Mutating a nanobody against a Crp/Fnr family regulator

The target is a Crp/Fnr family transcriptional regulator from Aquabacterium sp.

Target sequence: MSHAAPQTLAAKAILHEPGEQGQVWRLMDGALRLDEVDASGDRRFAGLLLPGDLVGGEMLTLGVYAMRAQALVPVRLLPVQSTQGAPVSPEAALQSFVRMQQRTAALMSMRSGTAEERVSRLILLLAGHDDDRVVLPILKDMADITDLAMESVSRVMSKLKQAGALIERGRRHLFALRRSQLLASPSQFALMGS

Starting nanobody, numbered sequentially along the chain: QVQLQESGGGLVQAGGSLRLSCAASGNIRSNSLMGWYRQAPGKEREFVAGILGNGLILYADSVKGRFTISRDNAKNTVYLQMNSLKPEDTAVYYCAVFQFPRFFFFFLLPYWGQGTQVTVSS

Predicted complex (target, then binder):
Amino acid sequence: MSHAAPQTLAAKAILHEPGEQGQVWRLMDGALRLDEVDASGDRRFAGLLLPGDLVGGEMLTLGVYAMRAQALVPVRLLPVQSTQGAPVSPEAALQSFVRMQQRTAALMSMRSGTAEERVSRLILLLAGHDDDRVVLPILKDMADITDLAMESVSRVMSKLKQAGALIERGRRHLFALRRSQLLASPSQFALMGS
Amino acid sequence: QVQLQESGGGLVQAGGSLRLSCAASGNIRSNSLMGWYRQAPGKEREFVAGILGNGLILYADSVKGRFTISRDNAKNTVYLQMNSLKPEDTAVYYCAVFQFPRFFFFFLLPYWGQGTQVTVSS
């Protein structure tokens, strides 16, 4: 079995489409969105992948990608190497199950509550436990993840900037983060597995 | 639970055609993949074709352009039209339903039919 090289992708880059076959990756840095894509090419947000997650894992069960994977922010990926035809180890399977539960819980929390709560939880989730900085996706991506109108996300972002909770630090949506001024609790970041 | 019954297999000459049917009973969620897998002797089961609940159709590269999958939602039945058959298409063909939670993709437990034999002679 040949090895694929490590890969980086810019924000918005598409890693794979439904119907393709290819590699399974481990997400090392950044974030990806998963989308259902219908026959007319229209997409609906279906999932969020964070560092530590498997990307394209449906290849292991379906033998084909069923979703589009697209970078929300710049990402770094490492190929997953496994013995051909062999099952993953029990430990790796349990780890993947735990991560999947964590991602489901995180997604549910980011799609319920007030707009401020949802956006704050998303920002904290993307920043992680030990980072006072965050690279944020574009407003449309944030709206899709939080199930909010773009105007609602924009309003919350303006409020957070004016309150000093987010301080723009240059290009590509890099912000300094003041965690004490956000509404969502830091305990949600335990779902990132760090 | 979902139960699946395949039919339509048989023996055919290379270059010929077959149509497989899979009738599903039980509760099938609208956000599922219904499709076909095959297993040749001594090989692992492999994806052939599938239809997602949103209407997207997926084919393995090895059958693209030769096989056509279709679905009759009123009858909960999926069909696989296999044209230009080759000896390497010889396998047991299994119908499968994967039910996808909207936000879960890693540990999907499929429902499988019992399989139908397709044999393509040269």

All structures and binding outcomes here are computed predictions, with no experimental measurement behind them.

1. Carrying G55Y, the binder is probably no different in strength from the working design (the best so far, here the starting sequence). In CDR2, G55 only grazes the target's A39. Tyrosine lies against target residues V37, D38 and A39 and hydrogen-bonds to the V37 backbone. However, the binder's N54 gives up its own bond to that backbone and its contact with D38, so the tyrosine seems largely to take over its neighbour's job. The mutation is not kept.

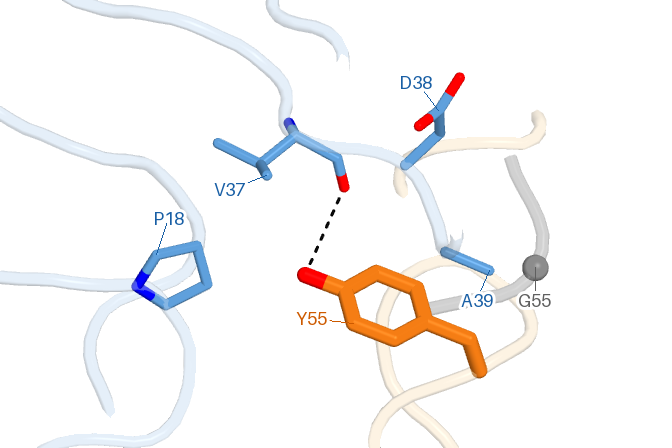
G55Y beside target residues V37, D38 and A39, with the old side chain in gray, the new one in orange and the target in blue. Throughout, dashed lines are the polar contacts of just the one model drawn; the text goes by what most predictions agree on, which may be fewer bonds.

2. Following F105W, the binder is predicted to bind about as strongly as before. In CDR3, F105 rests on the target's M67, while the larger tryptophan also reaches target residues including L34, L48, L49 and M100. The pose shifts, and the binder's Y37 and N54 lose their hydrogen bonds to the target backbone. Those losses may cancel the extra hydrophobic packing, and F105 stays.

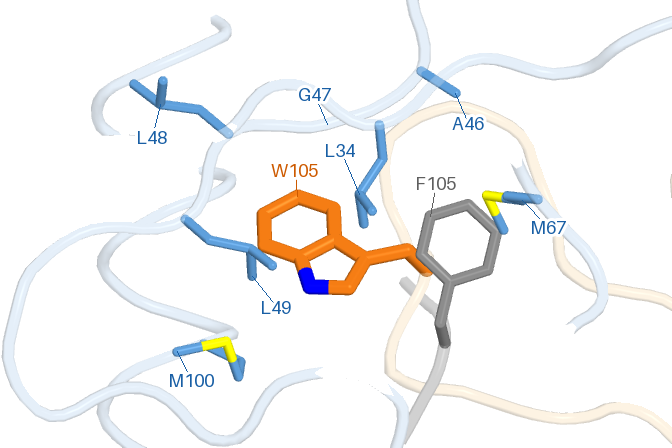
F105W among target residues including L34, L48, L49, M67 and M100.

3. Put simply, L58Y is expected to make the binder stick much less tightly. The CDR2 residue L58 sits against P18 and G19 in a target loop. The mutant cannot be placed on the target with confidence, so there are no new contacts to read. A rigid ring tipped with a hydroxyl may fit this spot poorly, and leucine is retained.

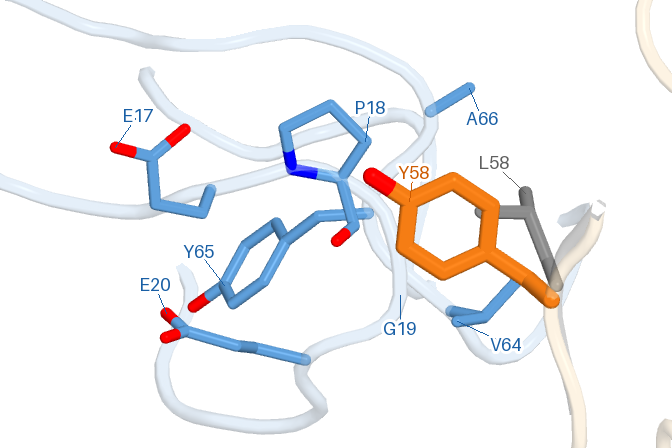
L58Y laid onto the earlier design's pose, near target residues P18, G19, V64 and Y65.

4. For binding, the L56I mutant is predicted to be severely impaired. L56, in CDR2, touches the target's P18 and D38, and with isoleucine no reliable binding pose emerges. The two side chains have the same size and similar hydrophobicity, but isoleucine branches closer to the backbone. Shape may therefore matter here, and the working design keeps L56.

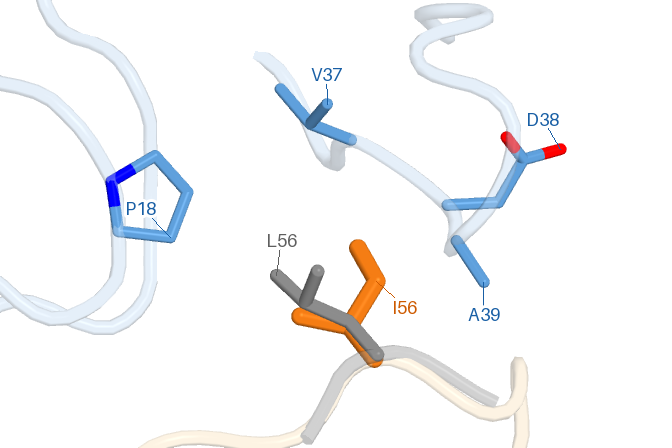
L56I laid onto the earlier design's pose, beside target residues P18, V37, D38 and A39.

5. Carrying F98L, the binder is probably far weaker than the working design. The CDR3 ring of F98 lies against L62 on a target helix, as does the binder's framework residue Y37. The mutant's position on the target is uncertain. Leucine is still hydrophobic, but it may lack the reach and flat face needed to cover L62 or support CDR3. F98 remains.

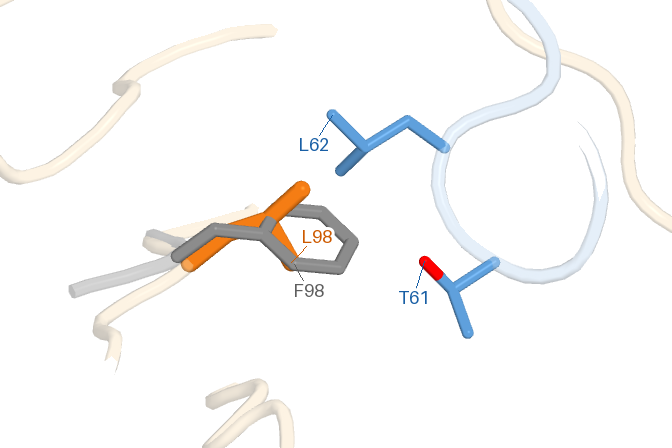
F98L laid onto the earlier design's pose, next to target residues T61 and L62.

6. Following F106I, the binder is predicted to bind more strongly. Both the old and new CDR3 side chains contact M100 on a target helix. Elsewhere, the binder's L33 meets target L62 and its L56 meets target V37. The binder's R102 no longer packs against target R44 or sits close to R111, both positively charged like itself. The smaller side chain may let the loop settle with less repulsion, and F106I enters the working design.

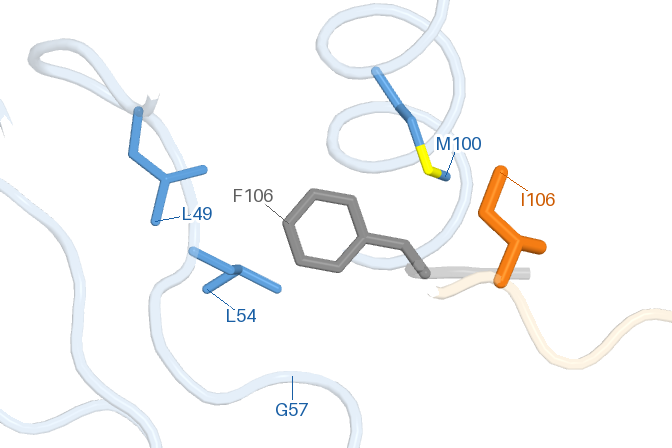
F106I with target residues L49, L54, G57 and M100.

7. Put simply, S32Y should make the binder stick more tightly, according to the prediction. In CDR1, S32 makes no lasting contact, whereas tyrosine reaches the target's L62 and A66. The pose shifts, and the binder's I106 picks up target F97. Covering nonpolar surface that serine could not reach is a plausible source of the gain, though the new pose may also contribute. S32Y is carried forward.

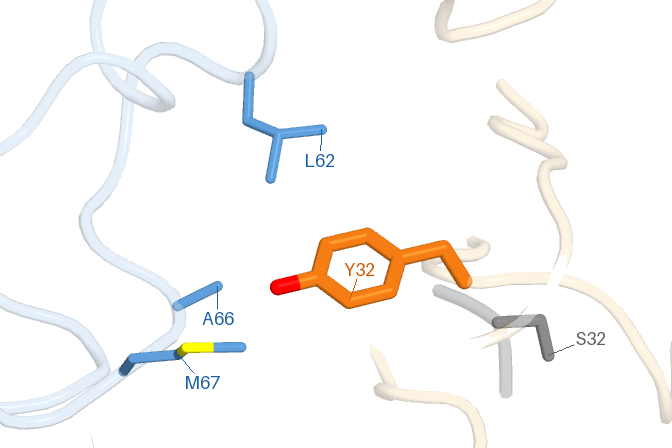
S32Y beside target residues L62, A66 and M67.

8. In modelled binding, the R29S mutant is essentially unchanged. Neither arginine nor serine at this CDR1 position makes a steady contact with the target, which probably explains why removing a long, charged side chain matters so little. The binder's I106 loses touch with target F97 at no evident cost. R29 stays.

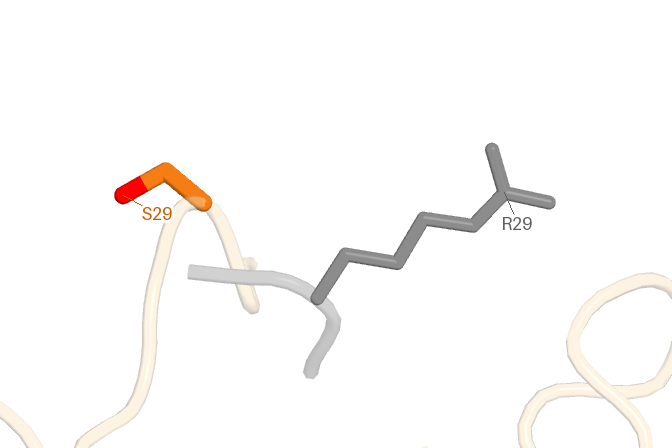
R29S, with the old binder laid onto the new pose and no target residue close enough to be drawn.

9. Carrying L108A, the binder is probably stronger than the working design. In CDR3, L108 contacts the target's L62, while alanine contacts the adjacent T61. Other CDR3 residues gain partners on the target: F103 meets M67, F104 meets M100 and F105 meets E58. Meanwhile the binder's Y32 leaves target L62 and A66, and its N54 leaves D38. Trimming the leucine may give the aromatic loop room to seat itself better, outweighing those losses. L108A joins F106I + S32Y in the working design.

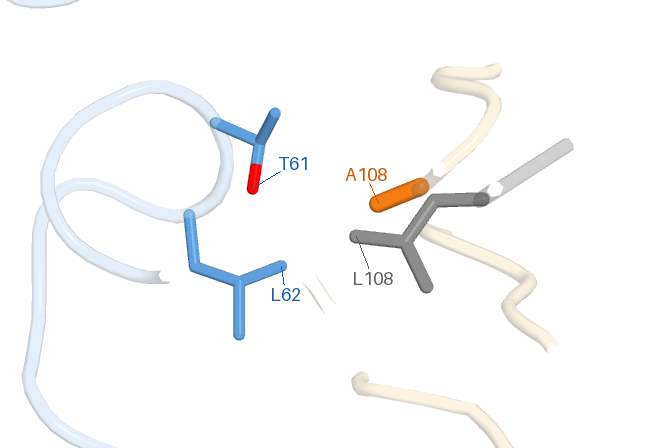
L108A next to target residues T61 and L62.

10. Following L58G, the binder is predicted to bind far more weakly. Leucine covers the target's P18 and G19, but glycine has no side chain and only brushes G19. The pose shifts, the binder's R102 loses a salt bridge with target E36, and its F103 comes away from E36 and M67. L58 thus appears to help hold the whole binder in place, although glycine's flexibility could also unsettle CDR2. The mutation is discarded.

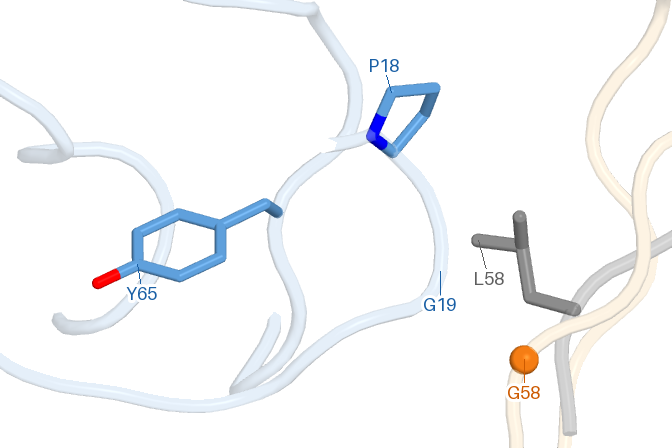
L58G near target residues P18, G19 and Y65.

11. Put simply, L58F is expected to make the binder stick less tightly. Phenylalanine keeps the contacts with target P18 and G19 and adds V64, but the binder's L52 loses target A66 and its I106 loses S96. Taken with the tyrosine and glycine mutants, this suggests that the site needs a side chain of about leucine's size and shape. L58 is kept.

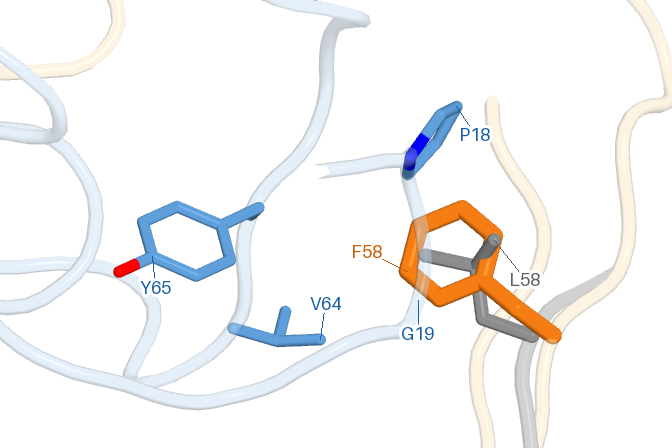
L58F against target residues P18, G19, V64 and Y65.

12. For binding, R29S, now made in the working design that includes L108A, is predicted to be neutral. Again neither side chain engages the target steadily, and this time no other contacts change. The position seems to contribute little in either background, and arginine remains.

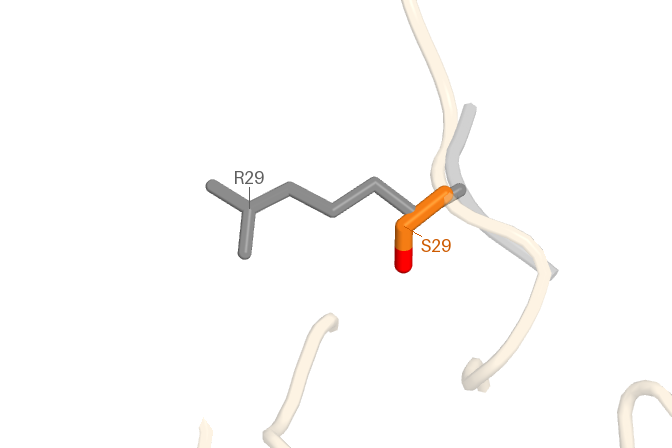
R29S, with no target residue near enough to be drawn.

13. Carrying R102A, the binder is probably about as strong as the working design. The CDR3 residue R102 forms a salt bridge with target E36 but also lies near the positively charged target R44. Alanine removes both the attraction and the repulsion, and the binder's N54 gains a hydrogen bond to E36. These effects may roughly balance, since the worth of a salt bridge depends on the charges around it. R102 stays.

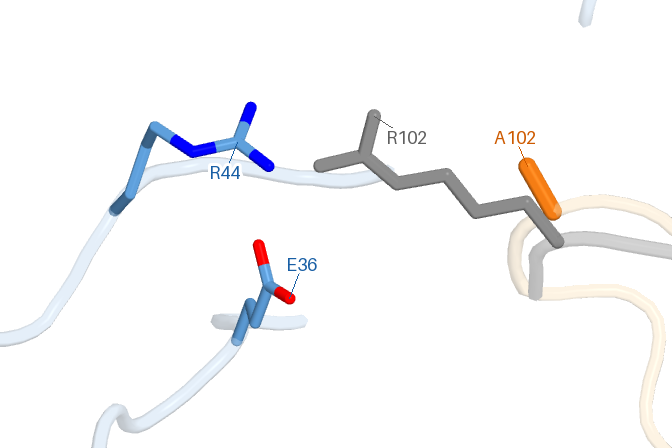
R102A with target residues E36 and R44.

14. Following I57P, the binder is predicted to bind about as strongly as before. This CDR2 position lies between the binder's sensitive L56 and L58, yet neither isoleucine nor proline holds a contact with the target. Proline restricts the backbone, and that appears to be tolerated, with only the contact between the binder's I106 and target S96 lost. The mutation is not adopted.

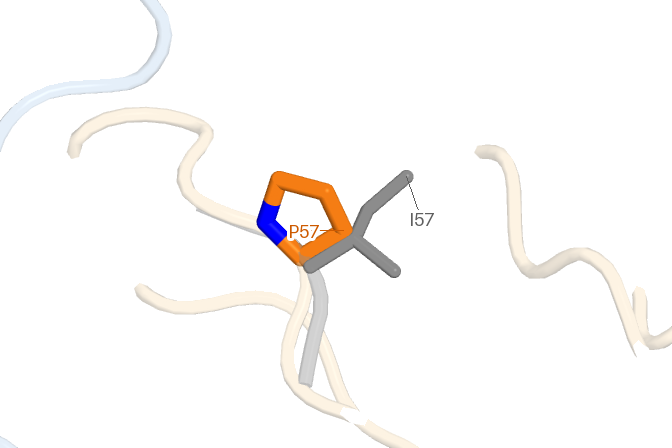
I57P, with no target residue within drawing range.

15. Put simply, F100Y is expected to leave the binder sticking much as before. In CDR3, F100 now only skims the target's L62. Tyrosine packs against it more fully, and the binder's F98 gains target T61. The added hydroxyl makes no hydrogen bond to the target, and the contacts do not explain why the extra packing brings no gain. F100 is retained.

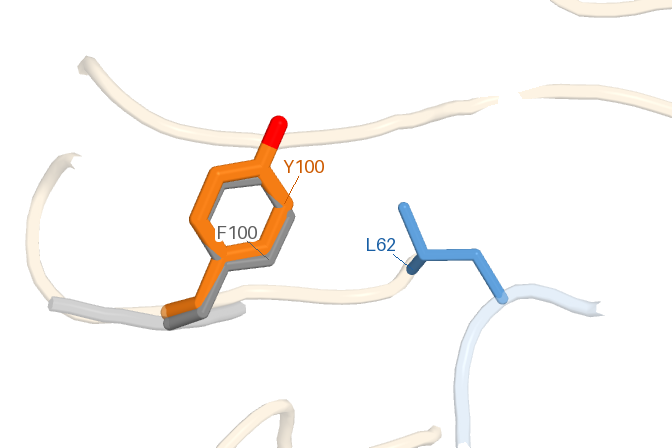
F100Y beside target residue L62.

The best design overall is S32Y + F106I + L108A. It is predicted to bind far better than the starting nanobody, and its interface is modelled with confidence.

Final sequence: QVQLQESGGGLVQAGGSLRLSCAASGNIRSNYLMGWYRQAPGKEREFVAGILGNGLILYADSVKGRFTISRDNAKNTVYLQMNSLKPEDTAVYYCAVFQFPRFFFIFALPYWGQGTQVTVSS

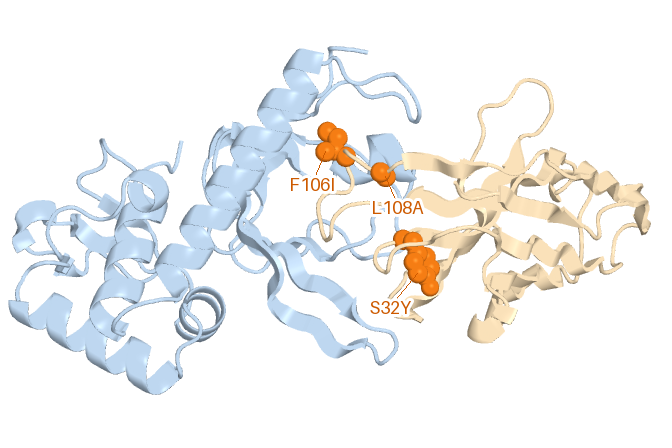
The final complex, with the target in pale blue, the binder in pale orange and the side chains that differ from the start as orange spheres.

Against this target, the predictions favor a mostly hydrophobic interface with closely matched shapes. The target's L62 is central, surrounded by the binder's L33, Y37, F98 and F105, with Y37 also hydrogen-bonding to its backbone. Position 98 favors its aromatic ring over leucine. In CDR2, leucines at 56 and 58 cover the target's P18 and its surroundings, while N54 bonds to the backbone of target V37. Avoid isoleucine at 56, and glycine, phenylalanine or tyrosine at 58.

In CDR3, F103, F104 and F107 cover target M67, M100 and F97 respectively, though none of the three was mutated. The predictions favor less bulk beside them, with isoleucine at 106 and alanine at 108. They also favor tyrosine at binder position 32, although its direct contacts do not persist in the final design. Little is expected from larger rings at binder positions 55, 100 and 105, or from the changes tried at 29, 57 and 102. The modelled preference is to preserve the CDR2 leucines and F98 while giving the CDR3 rings room to settle.